Client: My target is magnesium-dependent phosphatase 1: MSKRPSLVVFDLDYTLWPFWVDTHVDPPFQKSSDGSIRDRNGRPINLYPEVPAVLEQLQAEGIPMAAASRTGEIRGANQLLDLFGLNRFIRYAEIYPGSKVTHFQKLSQQTGVPFSQMLFFDDESRNIYDVSKLGVTCILVPNGMNLSLLKQGLEAFARS

My starting design is an 87-residue minibinder: GDPKLERAIAVLRRMVSALREKLQGVREAFKKGEKAEWAALEKIQDKLKPQMQRVKDILQGAYEAKSYEELLKILPKDILEEIEKNQ

Co-folded model of the target and the binder:
């Protein structure tokens, strides 16, 4: 039986959605009657296409999930988690500026999960570099989350 | 309503758009760059992101303003000069 992470942590920008929430879009966001989410200037806002499937698979496997984001657009990021219905999957969210070492220290405190039992996905190599030093298994996300990358991350975690 | 306010909003939107383009360039450079380049790219990003947020906050105030005169109360001098240059 392969070992499984006790917590999977996701970056937000360019990991779950293809933009920087503090840069490329204009909060506040709204969900329209057709179900689309738009920013204040009408720009459509979308997740990467496979993100819902990734989150559903982890939930089906009973693996808890968290978010860790360095964005200064804290309200907008939290609004998107709500509007996309991601809060039923992501039970812990650490969203504020600064090194993600701080984010992970708080996640470990909140969950009781040691770093060695965590799997982390992030699009930025500097975050991978910093967080991997804690003992977290880290996977670089070059083109947003997808099911293939989730499989690779779970396999990497099993071999760690 | 207020033609001066409308023109000021248009200039502010263009300033935000220009900063977005620069930050997109930084993102592309991060994707292509090696570890030795990260520090320089981070410094550029750290300068541009606060500039972007500052203009976005001013733009939000402009959307809430009822007149150009009301906007002038919150415009920093350097932003006013940019608005006047782009008239």
């Amino acid at each position: 039986m392969s070992k499984r992470p006790s917590l999977v942590v996701f970056d937000l920008d360019y990991t779950l959605w293809p933009f920087w929430v503090d840069t490329h879009v204009d909060p506040p966001f709204q969900k329209s009657s057709d179900g689309s989410i738009r920013d204040r200037n009408g720009r459509p806002i979308n997740l990467y296409p496979e993100v819902p499937a990734v989150l559903e698979q982890l939930q089906a496997e009973g693996i808890p999930m968290a978010a860790a984001s360095r964005t200064g657009e804290i309200r907008g990021a939290n609004q998107l988690l709500d509007l996309f219905g991601l809060n039923r999957f992501i039970r812990y969210a650490e969203i504020y500026p600064g090194s993600k070492v701080t984010h992970f220290q708080k996640l470990s405190q909140q969950t009781g999960v040691p770093f060695s039992q965590m799997l982390f996905f992030d699009d930025e190599s500097r975050n991978i570099y910093d967080v991997s030093k804690l003992g977290v298994t880290c996977i670089l996300v070059p083109n947003g989350m997808n099911l293939s990358l989730l499989k690779q991350g779970l396999e990497a975690f099993a071999r760690s | 309503g207020d033609p001066k306010l409308e023109r000021a909003i248009a200039v502010l939107r263009r300033m935000v758009s220009a900063l977005r383009e620069k930050l997109q360039g930084v993102r592309e450079a991060f994707k292509k760059g090696e570890k030795a380049e990260w520090a320089a790219l981070e410094k550029i990003q750290d300068k541009l992101k606060p500039q972007m947020q500052r203009v976005k906050d001013i733009l939000q105030g402009a959307y809430e303003a009822k007149s150009y005169e009301e906007l002038l109360k919150i415009l920093p001098k350097d932003i006013l000069e940019e608005i006047e240059k782009n008239q």

How does it sit?

Consultant: Two helices face the target. From the first, Arg20 pairs with target Asp26, while Leu23 and Arg27 rest on target Trp20, in a loop. From the second, Lys35, Trp38, Glu42 and Gln45 meet a target helix bearing Arg126 and Tyr129. Every structure and outcome here is computed, and none is measured.

Client: The first step puts valine in place of binder Arg27, which lies against target Tyr14 and Trp20 and forms a salt bridge with Asp123. What is the predicted effect on binding?

Consultant: Decline. The variant cannot be placed reliably, so its contacts are unknown. Valine presumably lacks the reach and charge the site needs. Arg27 stays.

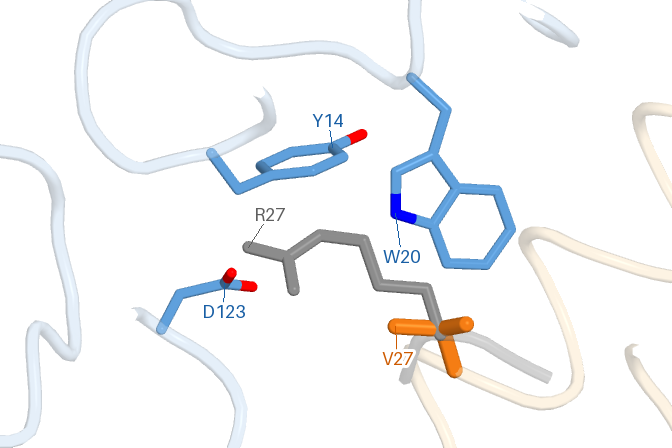
Valine (orange) in place of binder Arg27 (gray), overlaid on the earlier pose, with target Tyr14, Trp20 and Asp123 (blue). Only one of the repeated predictions is pictured each time, with dashes for its possible hydrogen bonds; the text follows the consensus of the predictions, so the two can differ.

Client: Binder Tyr63 leans on target Arg40. Does binding survive glutamine in its place?

Consultant: Yes, it is predicted to stay intact. Glutamine makes no lasting contact, which suggests that touching Arg40 adds little. With nothing gained, the starting design stands.

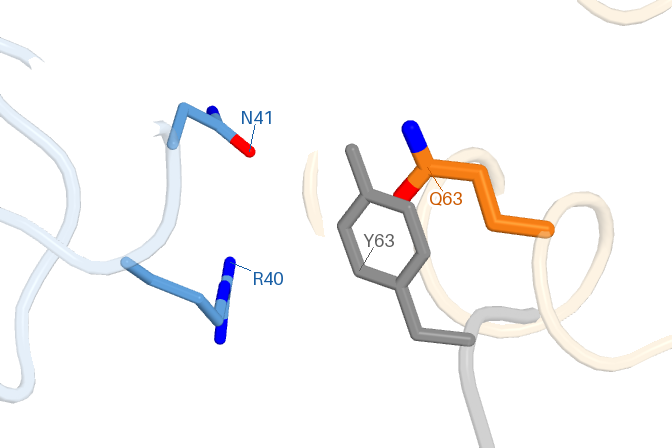
Glutamine in place of binder Tyr63, with target Arg40 and Asn41.

Client: How would binding shift with leucine in place of binder Met52, which only grazes target Asp22 and Thr23?

Consultant: It is predicted to strengthen greatly. Leucine settles against Thr23. Its branched, less flexible side chain may fit the loop more snugly or steady the binder's helix. This becomes the best design so far.

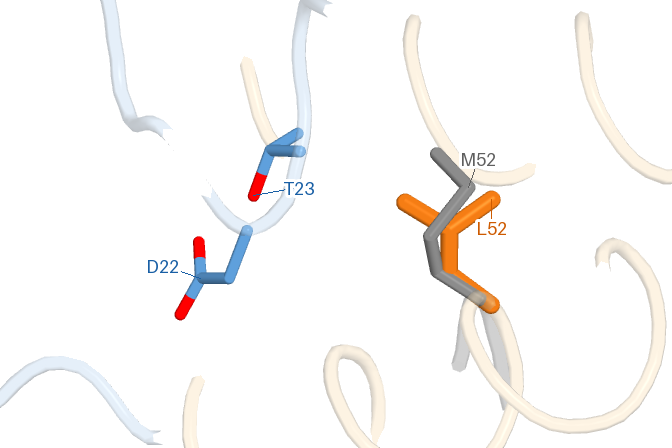
Leucine in place of binder Met52, with target Asp22 and Thr23.

Client: On that design, take tryptophan in place of binder Arg27, still against target Tyr14 and Trp20 and paired with Asp123. Your short verdict?

Consultant: A large predicted decline. Tryptophan touches both rings and hydrogen-bonds to Asp123, but the salt bridge is gone. Bulk apparently cannot substitute for a flexible, positively charged side chain.

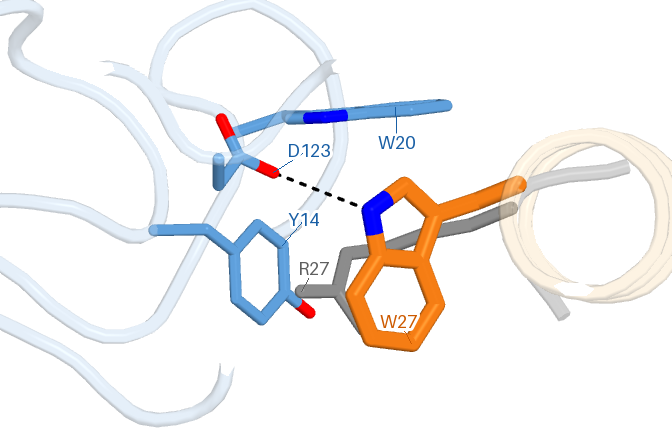
Tryptophan in place of binder Arg27, with target Tyr14, Trp20 and Asp123.

Client: Binder Phe30 rests on target Arg126. Does binding hold with isoleucine in its place?

Consultant: No, modelled binding weakens sharply. Isoleucine still meets Arg126, but binder Arg27 leaves target Tyr14 and Asp123 for Asp22, and binder Gln24 replaces Leu23 against target Trp20. The cost may lie in that rearrangement.

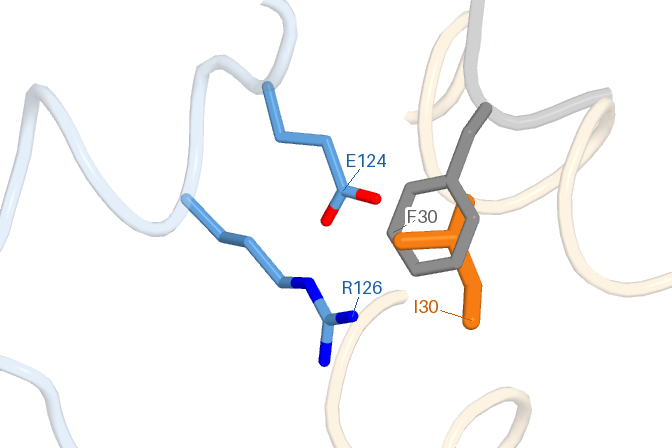
Isoleucine in place of binder Phe30, with target Glu124 and Arg126.

Client: And how would binding move with tyrosine in place of Phe30, against the same target arginine?

Consultant: It is not expected to move. Tyrosine keeps the contact and adds a hydrogen bond to Arg126, which perhaps only replaces one with water. Phe30 is retained.

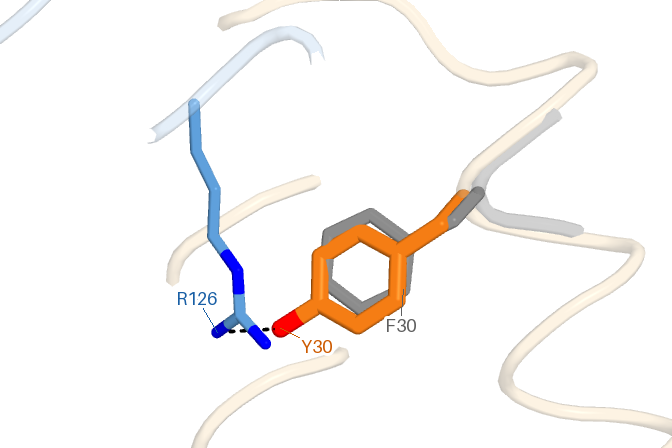
Tyrosine in place of binder Phe30, with target Arg126.

Client: Binder Gln45 hydrogen-bonds to target Arg126. What verdict describes the prediction for glutamate in its place?

Consultant: Improvement. The hydrogen bond becomes a salt bridge, plausibly helping because glutamate adds a complementary charge in nearly the same shape. The pose also shifts: binder Arg20 gains a bond to the backbone of target Val25, while binder Arg27 leaves target Tyr14 and pairs with Asp22. Glu45 joins Leu52 in the best design so far.

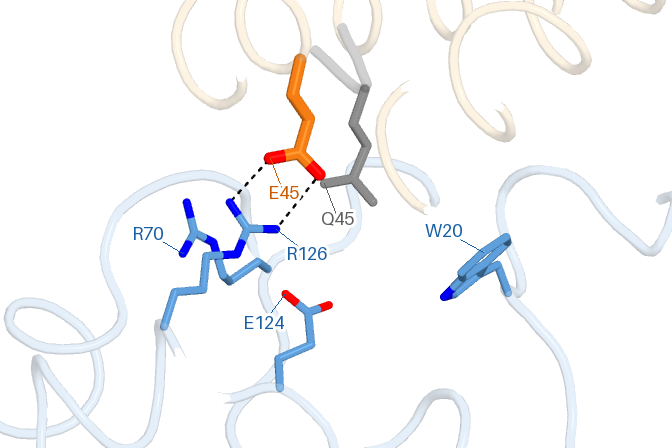
Glutamate in place of binder Gln45, with target Trp20, Arg70, Glu124 and Arg126.

Client: Does binding withstand lysine in place of binder Glu28, which just brushes target Trp20?

Consultant: Yes, computed binding is about the same. Lysine finds no consistent partner, so this position seems too peripheral for a charge reversal to matter. The mutation is not kept.

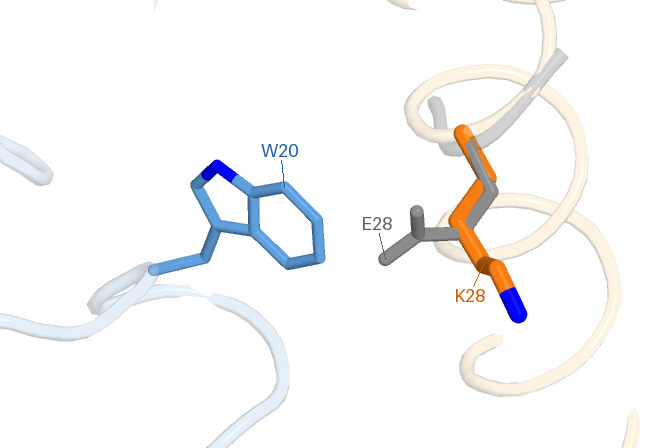
Lysine in place of binder Glu28, with target Trp20.

Client: Binder Arg27 now lies on target Trp20 and pairs with Asp22. What would glycine in its place do to binding?

Consultant: It is predicted to weaken severely. Glycine hardly reaches Trp20, the salt bridge disappears and the pose shifts. As with valine and tryptophan, losing the long, charged side chain is a likely cause, and glycine may also loosen the helix.

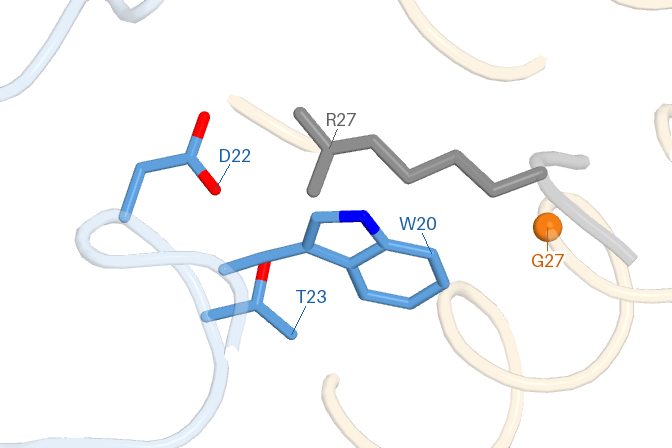
Glycine in place of binder Arg27, with target Trp20, Asp22 and Thr23.

Client: The next step puts arginine in place of binder Tyr63, which touches target Arg40. The predicted change?

Consultant: None. The new arginine still lies against Arg40, bringing like charges together. Water may screen the repulsion, and the position again looks tolerant. Tyr63 stays.

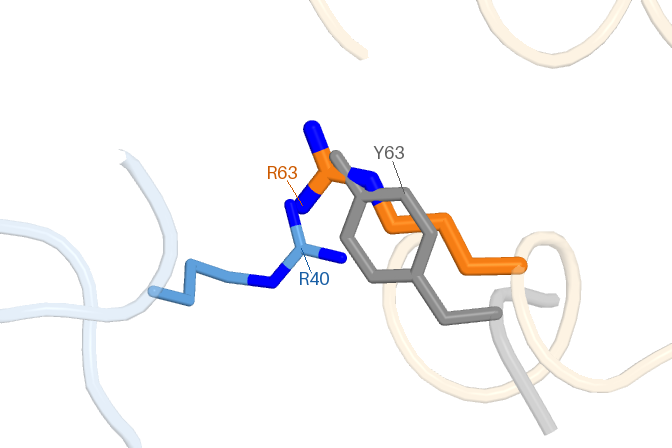
Arginine in place of binder Tyr63, with target Arg40.

Client: Binder Lys35 sits against target Tyr129. Is binding preserved with methionine in its place?

Consultant: No, it is predicted to be far weaker. Methionine keeps no stable hold on the target, the pose shifts, and binder Phe30 loses target Arg126. Since methionine is similarly long, lysine's charged tip may be what secures this end, perhaps through attraction to the tyrosine ring.

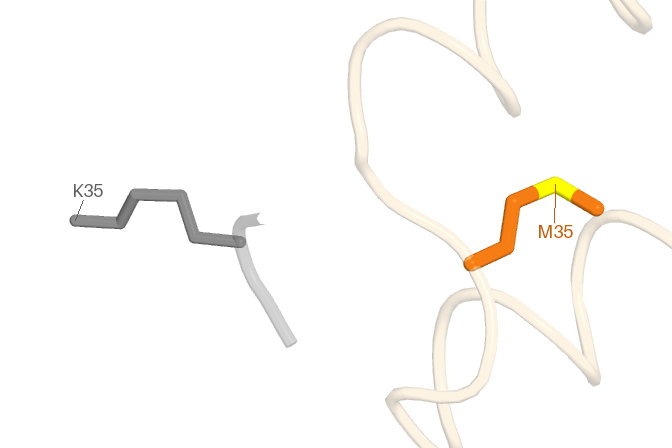
Methionine in place of binder Lys35, with the old binder overlaid on the new pose and no target residue near enough to draw.

Client: Binder Arg20 hydrogen-bonds to the backbone of target Asp22, Thr23 and Val25, rests on Thr23 and pairs with Asp26. How would binding respond to tryptophan in its place?

Consultant: It is expected to fall steeply. The binder adopts a different pose, its new tryptophan bonding to target Tyr14 and lying against Tyr14, Trp20 and His24. Those aromatic contacts apparently cannot replace arginine's charge and its ability to donate several hydrogen bonds at once.

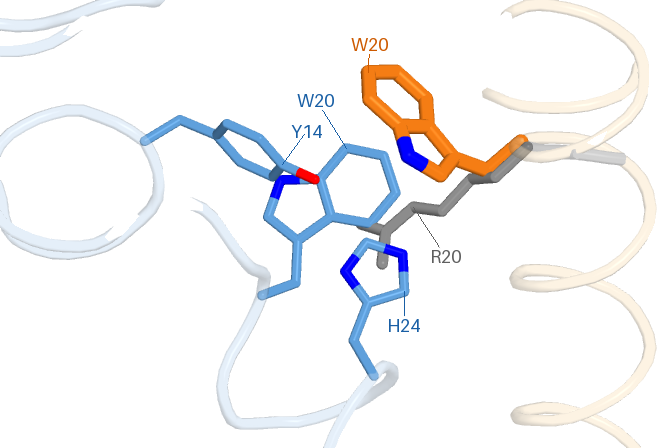
Tryptophan in place of binder Arg20, with the old binder overlaid on the new pose beside target Tyr14, Trp20 and His24.

Client: With Glu45 present, consider isoleucine in place of binder Phe30 again, where the ring still meets target Arg126. Briefly, the consequence?

Consultant: None predicted. Isoleucine keeps that contact, and binder Glu42 also settles against Arg126. The mutation may be harmless now because binder Arg27 has already moved to target Asp22, so a substitution's cost can depend on its background. Phe30 still stays.

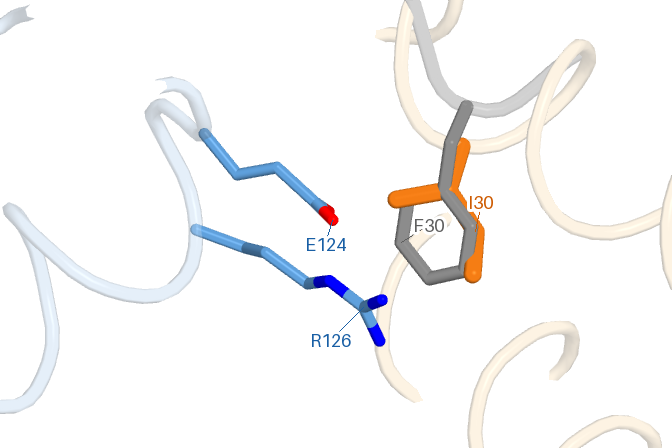
Isoleucine in place of binder Phe30, with target Glu124 and Arg126.

Client: Binder Gln60 skims target Pro27 and Pro28. Does binding survive isoleucine in its place?

Consultant: Yes, essentially unchanged in the prediction. Isoleucine scarcely reaches Pro27, probably burying too little surface to help. Binder Gln53 gains a hydrogen bond to target Glu73, but the mutation is not carried forward.

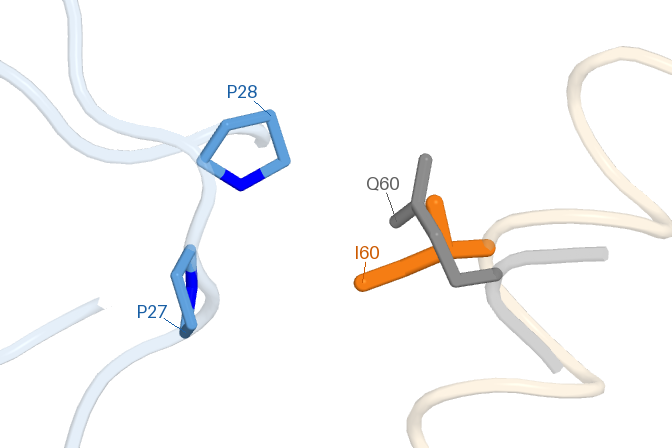
Isoleucine in place of binder Gln60, with target Pro27 and Pro28.

Client: How would binding shift with isoleucine in place of binder Arg20, which grips the target's loop backbone and Asp26?

Consultant: It is predicted to weaken. Isoleucine retains only the contact with target Thr23, and the pose shifts, bringing binder Arg27, Leu52 and Lys56 to that threonine too. As with tryptophan, the missing hydrogen bonds and salt bridge probably explain the loss.

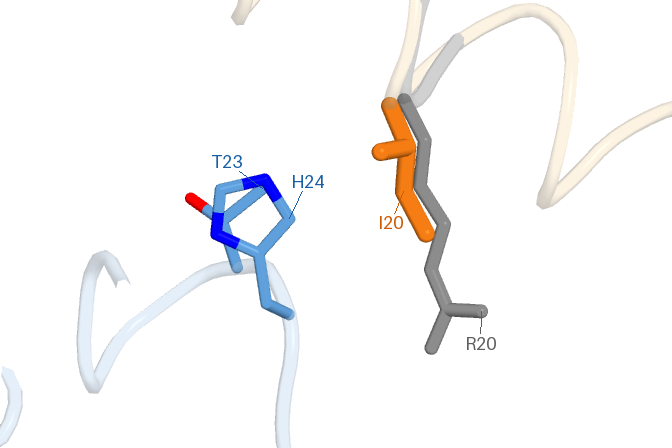
Isoleucine in place of binder Arg20, with the old binder overlaid on the new pose beside target Thr23 and His24.

Client: Binder Gln53 lies against target Gly72. Give me a verdict on the computed effect of asparagine in its place.

Consultant: Decline. Asparagine still touches Gly72 and even hydrogen-bonds to its backbone, so the contacts do not explain this. One possibility is that asparagine suits a helix less well than glutamine.

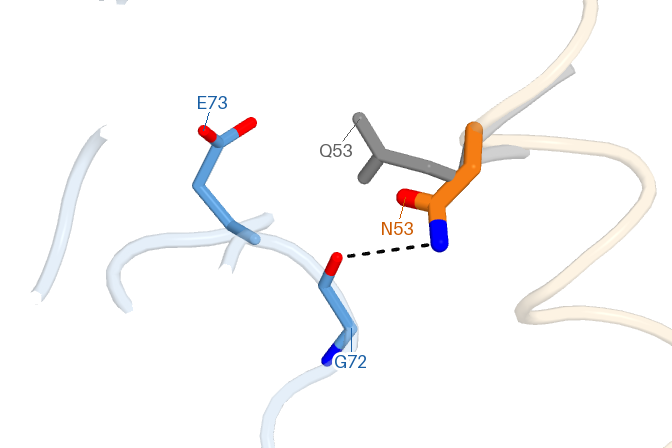
Asparagine in place of binder Gln53, with target Gly72 and Glu73.

Client: Does binding hold with tyrosine in place of binder Gln24, which leans on target Trp20?

Consultant: Yes, at about the same predicted level. Tyrosine spreads across target Trp20, Thr23 and His24 and bonds to the Thr23 backbone. The extra contact may merely offset the cost of accommodating a larger ring. Gln24 remains.

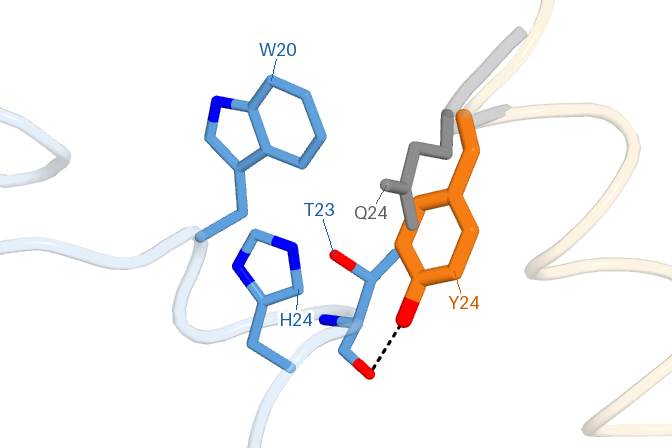
Tyrosine in place of binder Gln24, with target Trp20, Thr23 and His24.

Client: Binder Lys49 hydrogen-bonds to the backbone of target Arg70, near the positive charges of Arg70 and Arg126. How would binding change with glutamine in its place?

Consultant: It is expected to strengthen. Glutamine keeps the backbone bond and rests on target Pro97, while binder Gln24 gains a hydrogen bond to target Thr23. A neutral donor likely preserves the useful interaction without the repulsion. This mutation is kept.

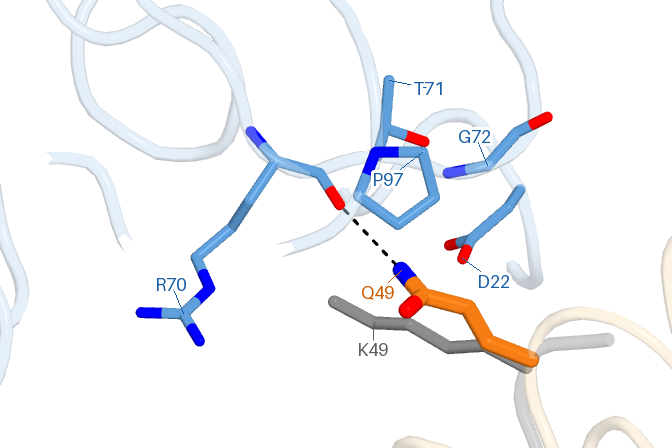
Glutamine in place of binder Lys49, with target Asp22, Arg70, Thr71, Gly72 and Pro97.

Client: Which design is best overall?

Consultant: The one carrying Leu52, Glu45 and Gln49, which is predicted to bind far better than the start and has a confidently modelled interface: GDPKLERAIAVLRRMVSALREKLQGVREAFKKGEKAEWAALEKIEDKLQPQLQRVKDILQGAYEAKSYEELLKILPKDILEEIEKNQ

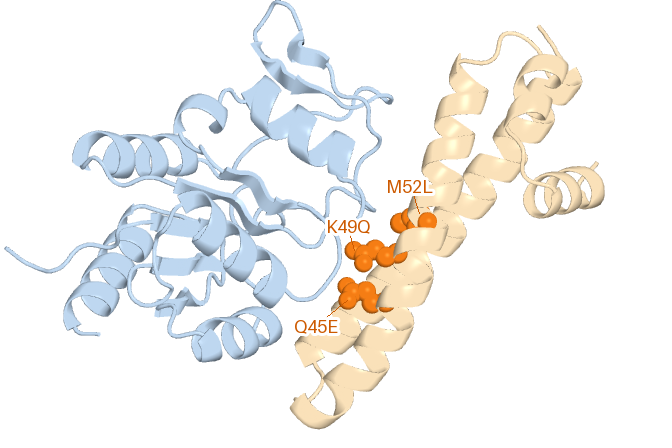
The final complex, with the target pale blue, the binder pale orange and the side chains that differ from the start as orange spheres.

Client: So what does this target want from a binder?

Consultant: On the binder's first helix, the predictions favor arginines at 20 and 27. The former holds the target's loop backbone and Asp26, and the latter lies on target Trp20 while reaching an aspartate.

On the second helix, they favor lysine at 35 against target Tyr129, glutamate at 45 opposite target Arg126, and neutral glutamine at 49 beside target Arg70. Glutamine is preferred to asparagine at 53, and leucine to methionine at 52, though Leu52 has no clear target contact in the final model. Binder Trp38 and Glu42 also meet target Arg126, but no mutation tests them.

Binder positions 24, 28, 60 and 63 tolerate the substitutions tried without benefit, and tolerance at 30 depends on the background. The predictions argue against replacing either anchoring arginine, removing the charge at 35, or placing a positive charge near target Arg70 and Arg126.